Client: The target is an isochorismatase-like domain-containing protein.

Target sequence: MKALIIIDMVNDLVSGVLANEKYANEIIPSIQRLIENARKNPTEWLIVYSNDAHKEDDREMKVWGKHAMEGTEGAQVIDSLKPMDTDNEIISPKRFYGAFDLTGLGEIFEKRGGVTEVVLVGQHTHCCVRHTAYGAFMRGYEIKVPSDGVCVFDGIDNQAALDYLKNIYGATITTTDNILNNL

Starting minibinder: GMNDFKPVYQHIPRRGQRKYRDAKAAGASEDELQAIIDEAMRVLEKASEDESPEDRAALLADVRAMLEAERYQ

Structure prediction before any mutation:
């Protein structure tokens, strides 16, 4: 079984307090295509919305300030990617950068017939995507990252972040088209 | 100090500078350029609301001066 992990495509990180519209808007069409494919193939794909859902005492407050606070509009998935309440979709709130860190996601993947491959999309390639890739690496999952499905923010080189994932975690850097054609 | 430990206080201005430069290159009006600066400052005011009044005032003044300096580039 494969998992599409959609990382931090939430209001506060796209258009809210930590907005990233320039880069985040560029990857939305690719993520939509991947979601559509996963929904058409619910026996092969799990869809995971890995979203910041912070509390005021979270360590990130010292770095980023309040953002994507649990229960607020800022923590909701952007409208264009909203979950459609399908049987193969999971909302996985997180309080740290990585999708596996104290979320129980690893246990869910073992129970769901054994996830063996993750496709990582969303933001940011150098942060939450990178730390999620580490979580997948240590669990022995194959890691695919479509370069047209991930983004950084201002001042960060996306290609350098992608090279890190490839060279350090053995991730396959690919494209949305290649994933959709099983390439 | 505040500037030493919160990367968000560099992130928001850096984003504002990019938006300003892109809009100016695209022919934006002075009112549109000012609105970009004002938006960045409003976001920074919200992000810094838990800082001491003195630290917050110093941060906001420094960042506004930096963003306003874009007019002379």
């Amino acid at each position: 079984m494969k998992a599409l992990i959609i990382i931090d495509m939430v209001n506060d990180l796209v258009s809210g307090v930590l907005a990233n519209e320039k880069y985040a808007n560029e990857i939305i069409p690719s993520i939509q295509r991947l979601i559509e494919n996963a929904r058409k193939n619910p026996t092969e794909w799990l869809i995971v919305y890995s979203n910041d859902a912070h509390k005021e005492d979270d360590r990130e407050m010292k770095v980023w300030g309040k953002h994507a606070m649990e229960g607020t509009e800022g923590a909701q998935v952007i409208d264009s990617l909203k979950p459609m309440d399908t049987d193969n979709e999971i909302i996985s709130p997180k309080r740290f950068y990585g999708a596996f860190d104290l979320t129980g996601l690893g246990e869910i993947f073992e129970k769901r017939g054994g996830v063996t491959e993750v496709v990582l999309v969303g933001q940011h390639t150098h942060c939450c995507v990178r730390h999620t890739a580490y979580g997948a690496f240590m669990r022995g999952y194959e890691i695919k990252v479509p370069s047209d499905g991930v983004c950084v923010f201002d001042g960060i080189d996306n290609q350098a972040a992608l090279d890190y994932l490839k060279n350090i975690y053995g991730a396959t850097i690919t494209t949305t088209d290649n994933i959709l054609n099983n390439l | 100090g505040m500037n030493d430990f919160k990367p968000v206080y560099q992130h928001i201005p850096r984003r504002g500078q990019r938006k300003y430069r892109d809009a100016k290159a695209a022919g934006a009006s002075e009112d549109e350029l000012q609105a970009i600066i004002d938006e960045a400052m409003r976001v920074l005011e919200k992000a810094s609301e838990d800082e001491s009044p003195e630290d917050r005032a110093a941060l906001l003044a420094d960042v506004r001066a930096m963003l306003e300096a874009e007019r002379y580039q």

Consultant: Every structure and every change in binding here is predicted, not measured.

Client: Does the binder swap p.Arg18Tyr leave binding increased, decreased or unchanged?

Consultant: Greatly decreased, in the prediction. Arg18, in the binder's first helix, forms a salt bridge with target Asp154 and lies against target Lys22 despite their like charges. With tyrosine, the binder cannot be placed reliably, so there are no new contacts to read. Losing the charge pair is a plausible cause. The starting design remains the reference, the best so far.

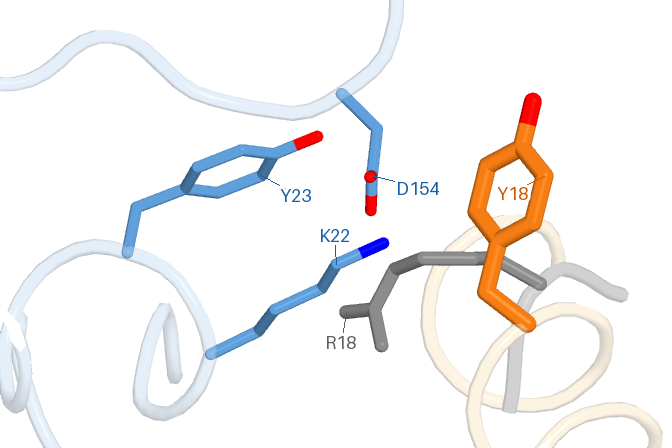
The p.Arg18Tyr swap, with the old side chain in gray, the new one in orange, and target Lys22, Tyr23 and Asp154 in blue. In every panel, a dashed line is a polar contact in that particular model; the text follows the consensus of the predictions, so the two can differ.

Client: With p.Lys19Ile, is binding tightened or loosened?

Consultant: Tightened, by the look of the model. Either side chain at this first-helix position only grazes target Glu21. Elsewhere, binder Arg15 gains a salt bridge with Glu21 and loses its hydrogen bond to the backbone of target Ala19. Binder His11 also loses contact with target Trp64, and binder Asp22 its salt bridge with target Lys22. The benefit may therefore be indirect. This variant becomes the reference.

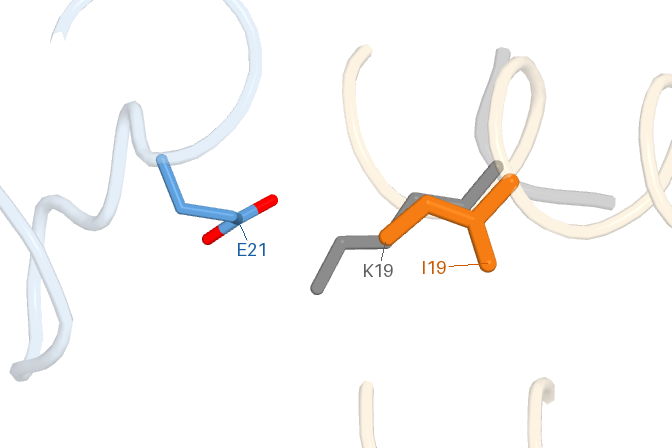
The p.Lys19Ile swap beside target Glu21.

Client: Would the binder bind better or worse after p.Pro13Val?

Consultant: Far better, the prediction says. Neither residue keeps a steady contact with the target, so the contacts don't explain it. Position 13 lies within the first helix, where proline cannot donate a backbone hydrogen bond, and valine may let that helix form more regularly. The swap joins Ile19 in the reference.

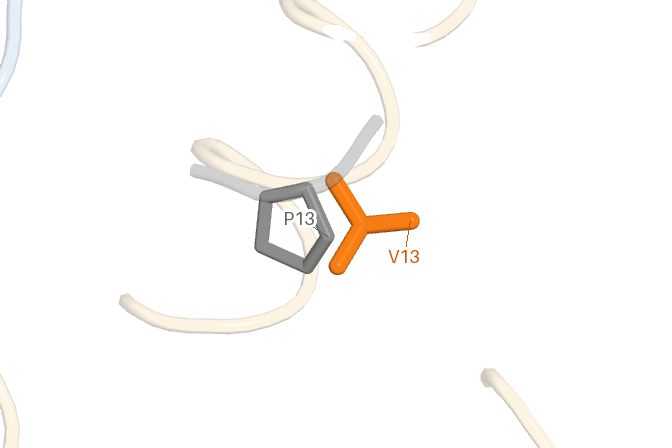
The p.Pro13Val swap, with no target residue near enough to draw.

Client: How would you classify the effect of p.His11Val?

Consultant: Predicted binding is about unchanged. In the reference, His11 of the first helix rests against target Leu18 and Phe153 and hydrogen-bonds to the backbone of target Ala19. Valine keeps only the Phe153 contact, which suggests that a nonpolar contact there can make up for what histidine offers. The reference keeps His11.

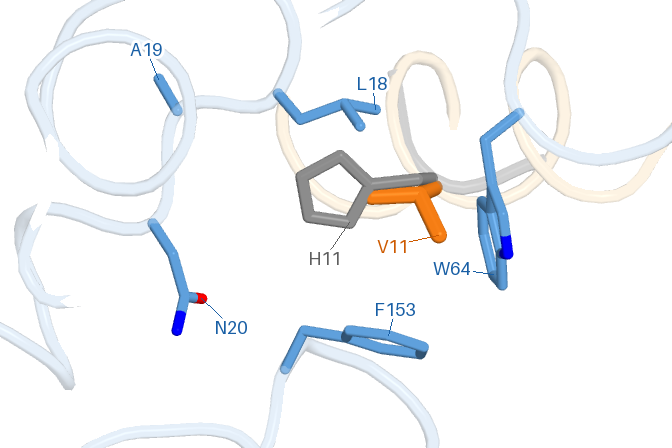
The p.His11Val swap among target Leu18, Ala19, Asn20, Trp64 and Phe153.

Client: Does p.Ile12Tyr/p.Lys46Glu tighten or loosen binding?

Consultant: It loosens it, going by the model. Ile12 in the first helix only brushes target Val17, whereas tyrosine hydrogen-bonds to that residue's backbone, but binder His11 loses its contact with target Phe153. Position 46, in the second helix, has no lasting target contact either way. Neither swap can be blamed alone, and both are dropped.

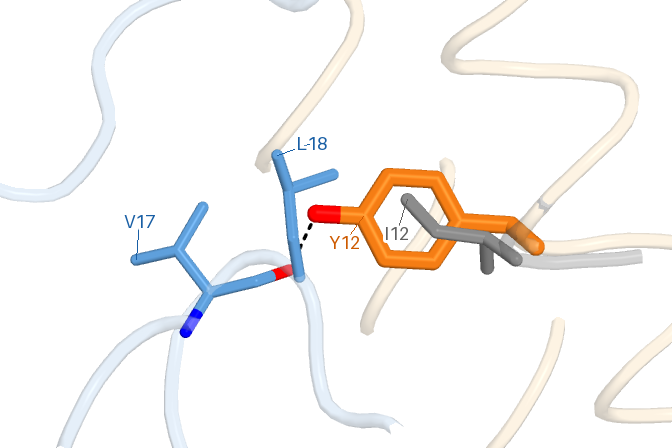
The p.Ile12Tyr swap beside target Val17 and Leu18.

Client: Is binding better or worse after p.Pro7Ser?

Consultant: Neither, it is expected to be similar. At the start of the first helix, serine sits against target Val63 and Trp64 as proline does, so the ring seems dispensable. Binder His11 gains a hydrogen bond to the backbone of target Leu18, without evident benefit. The reference keeps Pro7.

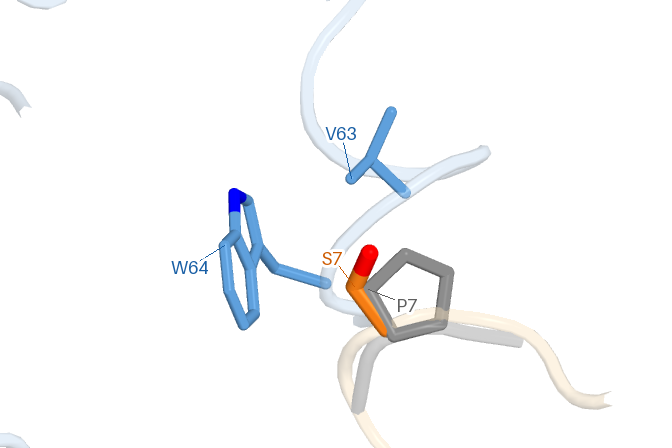
The p.Pro7Ser swap next to target Val63 and Trp64.

Client: For p.Arg15Val, is binding increased, decreased or unchanged?

Consultant: Decreased, as computed. Arg15 reaches from the first helix to lie against target Ala19 and form a salt bridge with target Glu21. Valine makes only glancing contact with target Ala19 and Asp154. It probably lacks both the reach and the charge for this spot, and Arg15 stays.

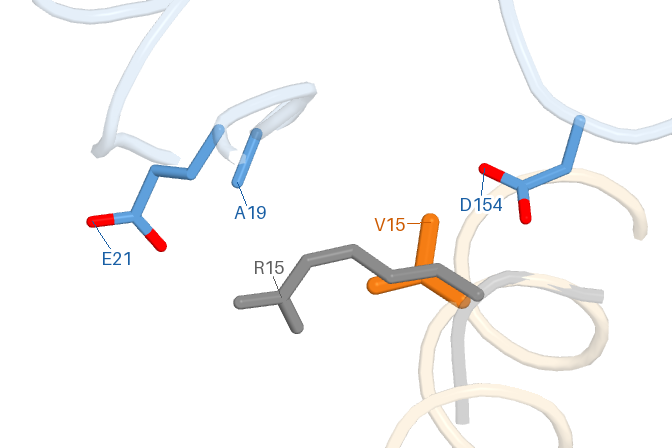
The p.Arg15Val swap with target Ala19, Glu21 and Asp154.

Client: With p.Val8Phe/p.His11Ala, is the hold tighter or looser?

Consultant: Much looser, in the prediction. In the first helix, Phe8 keeps valine's contacts with target Leu18 and Trp64 and its backbone hydrogen bond with target Val63, and also reaches target Gly65. Ala11, however, loses histidine's contacts with target Leu18, Ala19 and Phe153. The gap at binder position 11 is a plausible cause, though the bulkier Phe8 could contribute. Neither is kept.

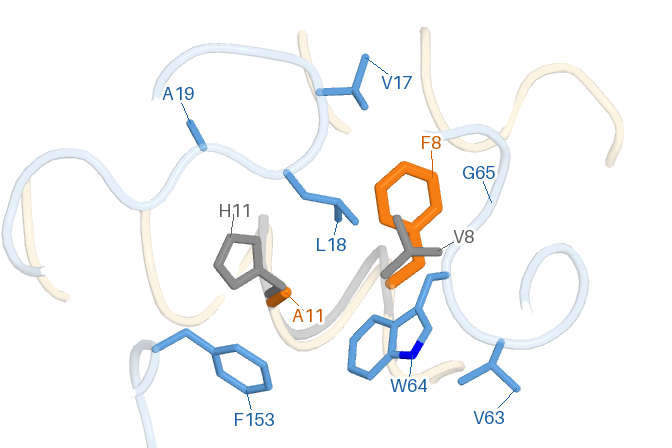
The p.Val8Phe/p.His11Ala swaps among target Val17, Leu18, Ala19, Val63, Trp64, Gly65 and Phe153.

Client: Would the present reference bind better or worse with p.Arg18Tyr?

Consultant: Far worse, according to the model. This time the contacts can be read: tyrosine still lies against target Lys22 and Asp154, but the salt bridge to Asp154 is gone. A new hydrogen bond from binder His11 to the backbone of target Leu18 does not compensate. That points to the importance of the charge on Arg18, which stays.

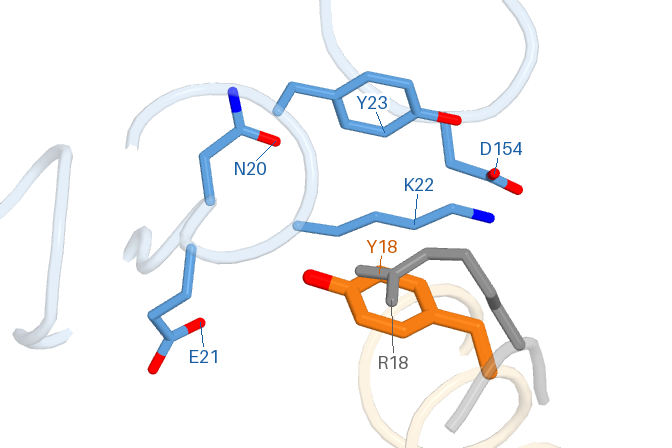
The p.Arg18Tyr swap with target Asn20, Glu21, Lys22, Tyr23 and Asp154.

Client: How would you classify p.Asp22Glu?

Consultant: Essentially unchanged in predicted binding. Binder Asp22, in the first helix, hardly reaches target Lys22, while the longer glutamate forms a salt bridge with it. The attraction may only just repay the cost of shedding water and ordering flexible side chains. The swap is not carried forward.

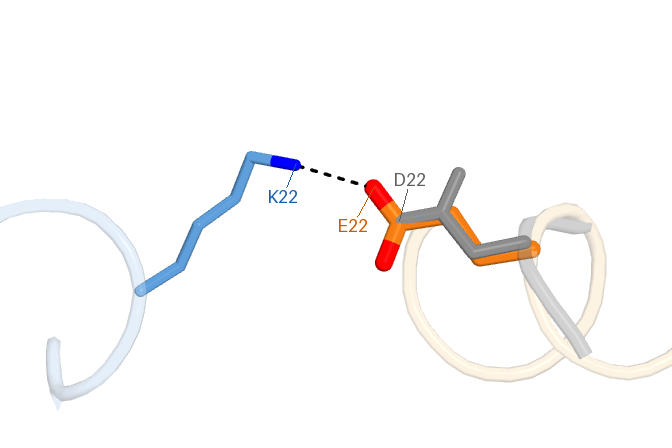
The binder's p.Asp22Glu swap opposite target Lys22.

Client: Is binding tightened or loosened by p.Pro7Val/p.Arg14Met?

Consultant: Loosened, the model suggests. Val7 keeps proline's contacts with target Val63 and Trp64. Further along the first helix, Met14 touches target Asp154 as arginine does, and adds target Gly155. Removing a positive charge near Asp154 may hurt, but the swaps are not tested separately. The reference is unchanged.

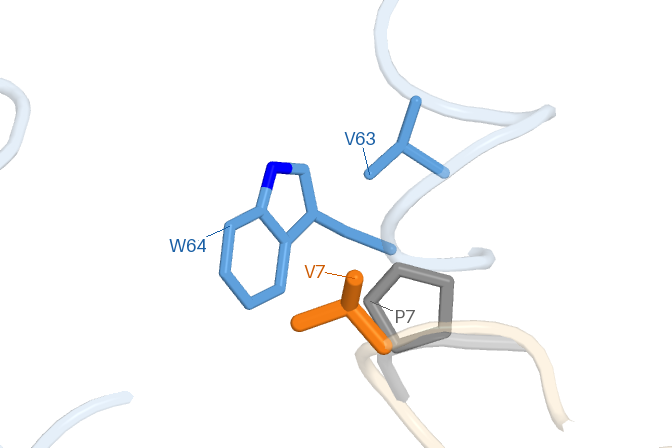
The p.Pro7Val swap beside target Val63 and Trp64.

Client: Better or worse after p.Arg18Leu?

Consultant: Far worse, by prediction. Leucine settles against target Lys22 and Tyr23 and leaves target Asp154 altogether. Binder His11 gains a hydrogen bond to the backbone of target Leu18, and binder Asp22 a salt bridge with target Lys22, but these apparently cannot replace the pairing with Asp154. Arg18 stays.

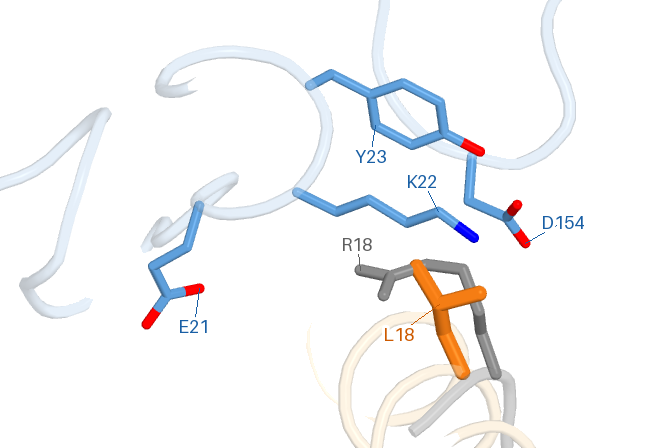
The p.Arg18Leu swap with target Glu21, Lys22, Tyr23 and Asp154.

Client: Does p.His11Phe/p.Ile12His increase binding, decrease it or leave it unchanged?

Consultant: It increases it, as modelled. Phe11 keeps the contacts with target Leu18 and Phe153 and gives up the hydrogen bond to the backbone of target Ala19, while binder Arg15 gains one there. His12 only skims target Val17 and Leu18, much as isoleucine skims Val17. A nonpolar ring probably suits Leu18 and Phe153 better than histidine does, though the credit cannot be divided between the swaps. Both enter the reference.

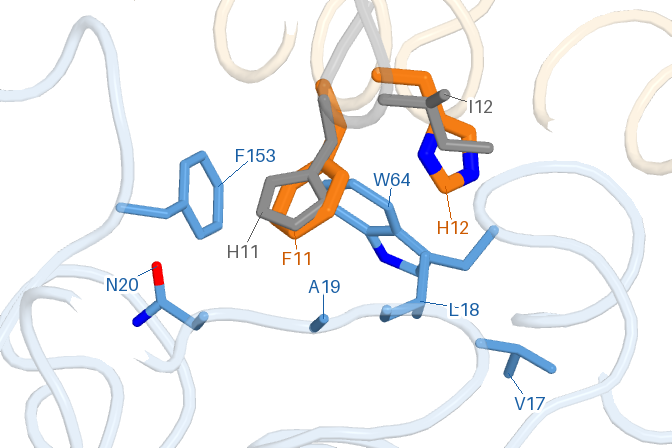
The p.His11Phe/p.Ile12His swaps among target Val17, Leu18, Ala19, Asn20, Trp64 and Phe153.

Client: With p.Phe11Tyr, is binding tightened or loosened?

Consultant: Seemingly neither, in the prediction. Tyrosine keeps the contacts with target Leu18 and Phe153, adds target Trp64, and hydrogen-bonds to the target backbone at Leu18 and Ala19. The charge of binder Arg18 also no longer sits close to that of target Lys22. Taking the hydroxyl out of water may cost about what these changes return. Phe11 stays.

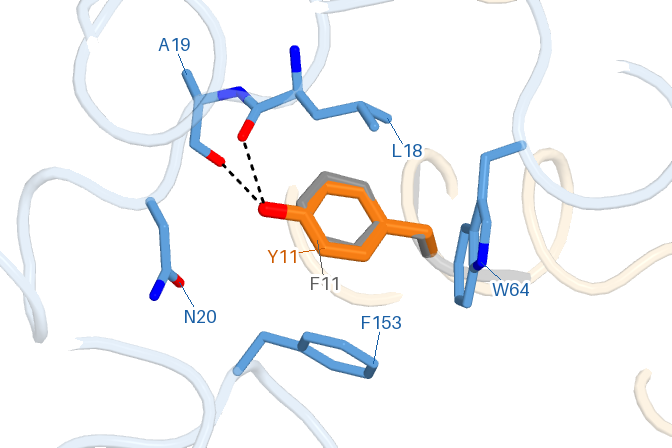
The p.Phe11Tyr swap with target Leu18, Ala19, Asn20, Trp64 and Phe153.

Client: Would the binder do better or worse with p.Phe11Ala?

Consultant: It is predicted to bind far worse. Alanine loses the ring's contacts with target Leu18 and Phe153 and only just reaches target Trp64. Binder Arg15 also loses its hydrogen bond to target Ala19. A methyl group seems too small to cover this hydrophobic patch, and the swap is dropped.

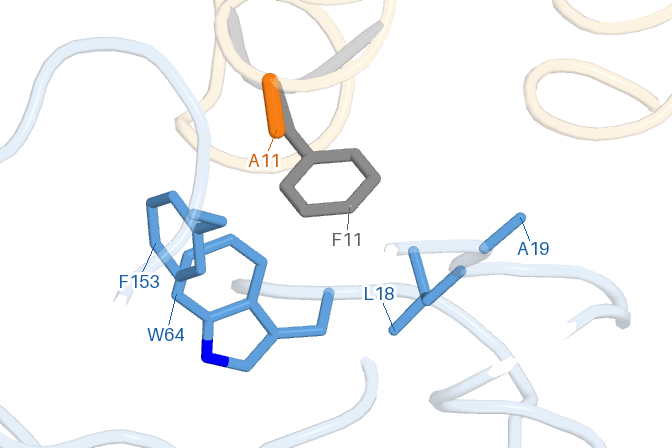
The p.Phe11Ala swap amid target Leu18, Ala19, Trp64 and Phe153.

Client: How would you classify p.Phe11Leu/p.Arg18Tyr?

Consultant: As a large decrease in computed binding. In the reference, Phe11 meets target Leu18 and Phe153, and Arg18 pairs with target Asp154. The variant has no trustworthy bound arrangement to compare with that. Since p.Arg18Tyr is very damaging alone in earlier references, this says little about leucine at position 11. Neither swap is kept.

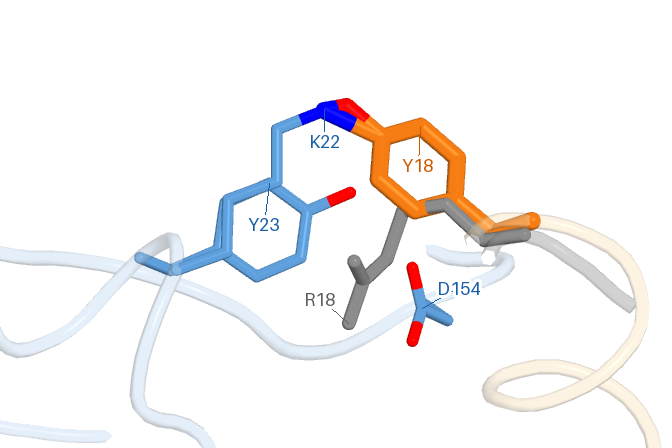
The p.Arg18Tyr swap near target Lys22, Tyr23 and Asp154.

Client: Does p.Phe11Ile tighten or loosen binding?

Consultant: It loosens it, by the look of the prediction. Isoleucine holds on to target Phe153 but not target Leu18, and binder Arg15 loses its hydrogen bond to target Ala19. The setback is smaller than with alanine, which fits partial coverage of the patch. The reference keeps Phe11.

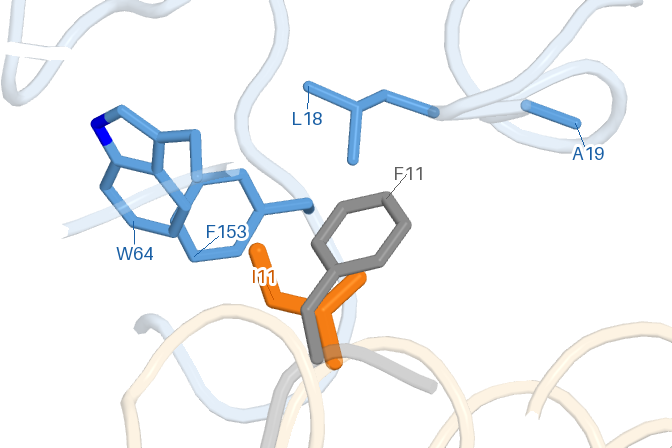
The p.Phe11Ile swap with target Leu18, Ala19, Trp64 and Phe153.

Client: Which design comes out best overall?

Consultant: The one carrying p.His11Phe/p.Ile12His/p.Pro13Val/p.Lys19Ile. It is predicted to bind far better than the starting design, and its interface is modelled with confidence.

Final sequence: GMNDFKPVYQFHVRRGQRIYRDAKAAGASEDELQAIIDEAMRVLEKASEDESPEDRAALLADVRAMLEAERYQ

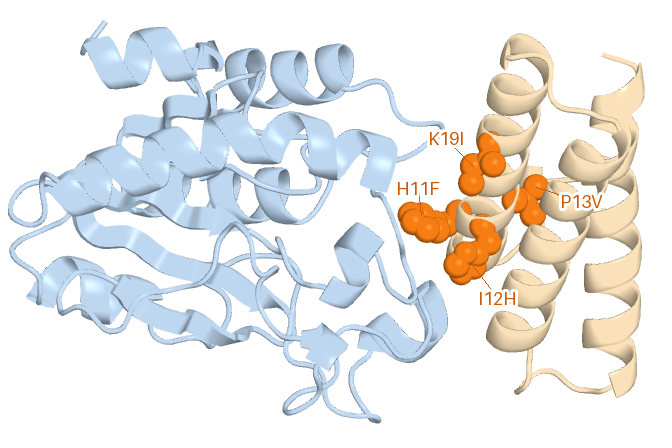
The whole final complex, with the target in pale blue, the binder in pale orange and the side chains that differ from the start as orange spheres.

Client: What does this target want from a binder?

Consultant: The predictions favor a helix that presents a hydrophobic patch followed by long, positively charged side chains. Binder Pro7 and Val8 lie against target Val63 and Trp64, with a backbone hydrogen bond between Val8 and Val63, and serine is tolerated at position 7. Binder position 11 does best with phenylalanine or tyrosine spanning target Leu18 and Phe153.

Further along, the predictions favor arginine at binder position 18 to pair with target Asp154, and at position 15 to reach target Glu21 and the backbone of target Ala19. Binder Arg14 also lies against Asp154, though its own contribution is not isolated. Positions with little or no target contact matter too: valine is favored over proline at 13, perhaps for the sake of the helix, and isoleucine over lysine at 19.

They argue against trading Arg15 or Arg18 for uncharged, hydrophobic side chains, and against shrinking Phe11 to isoleucine or especially alanine. They also give no reason to chase polar contacts for their own sake, since the extra salt bridge from binder Glu22 and the hydrogen bonds from binder Tyr11 leave predicted binding about where it is.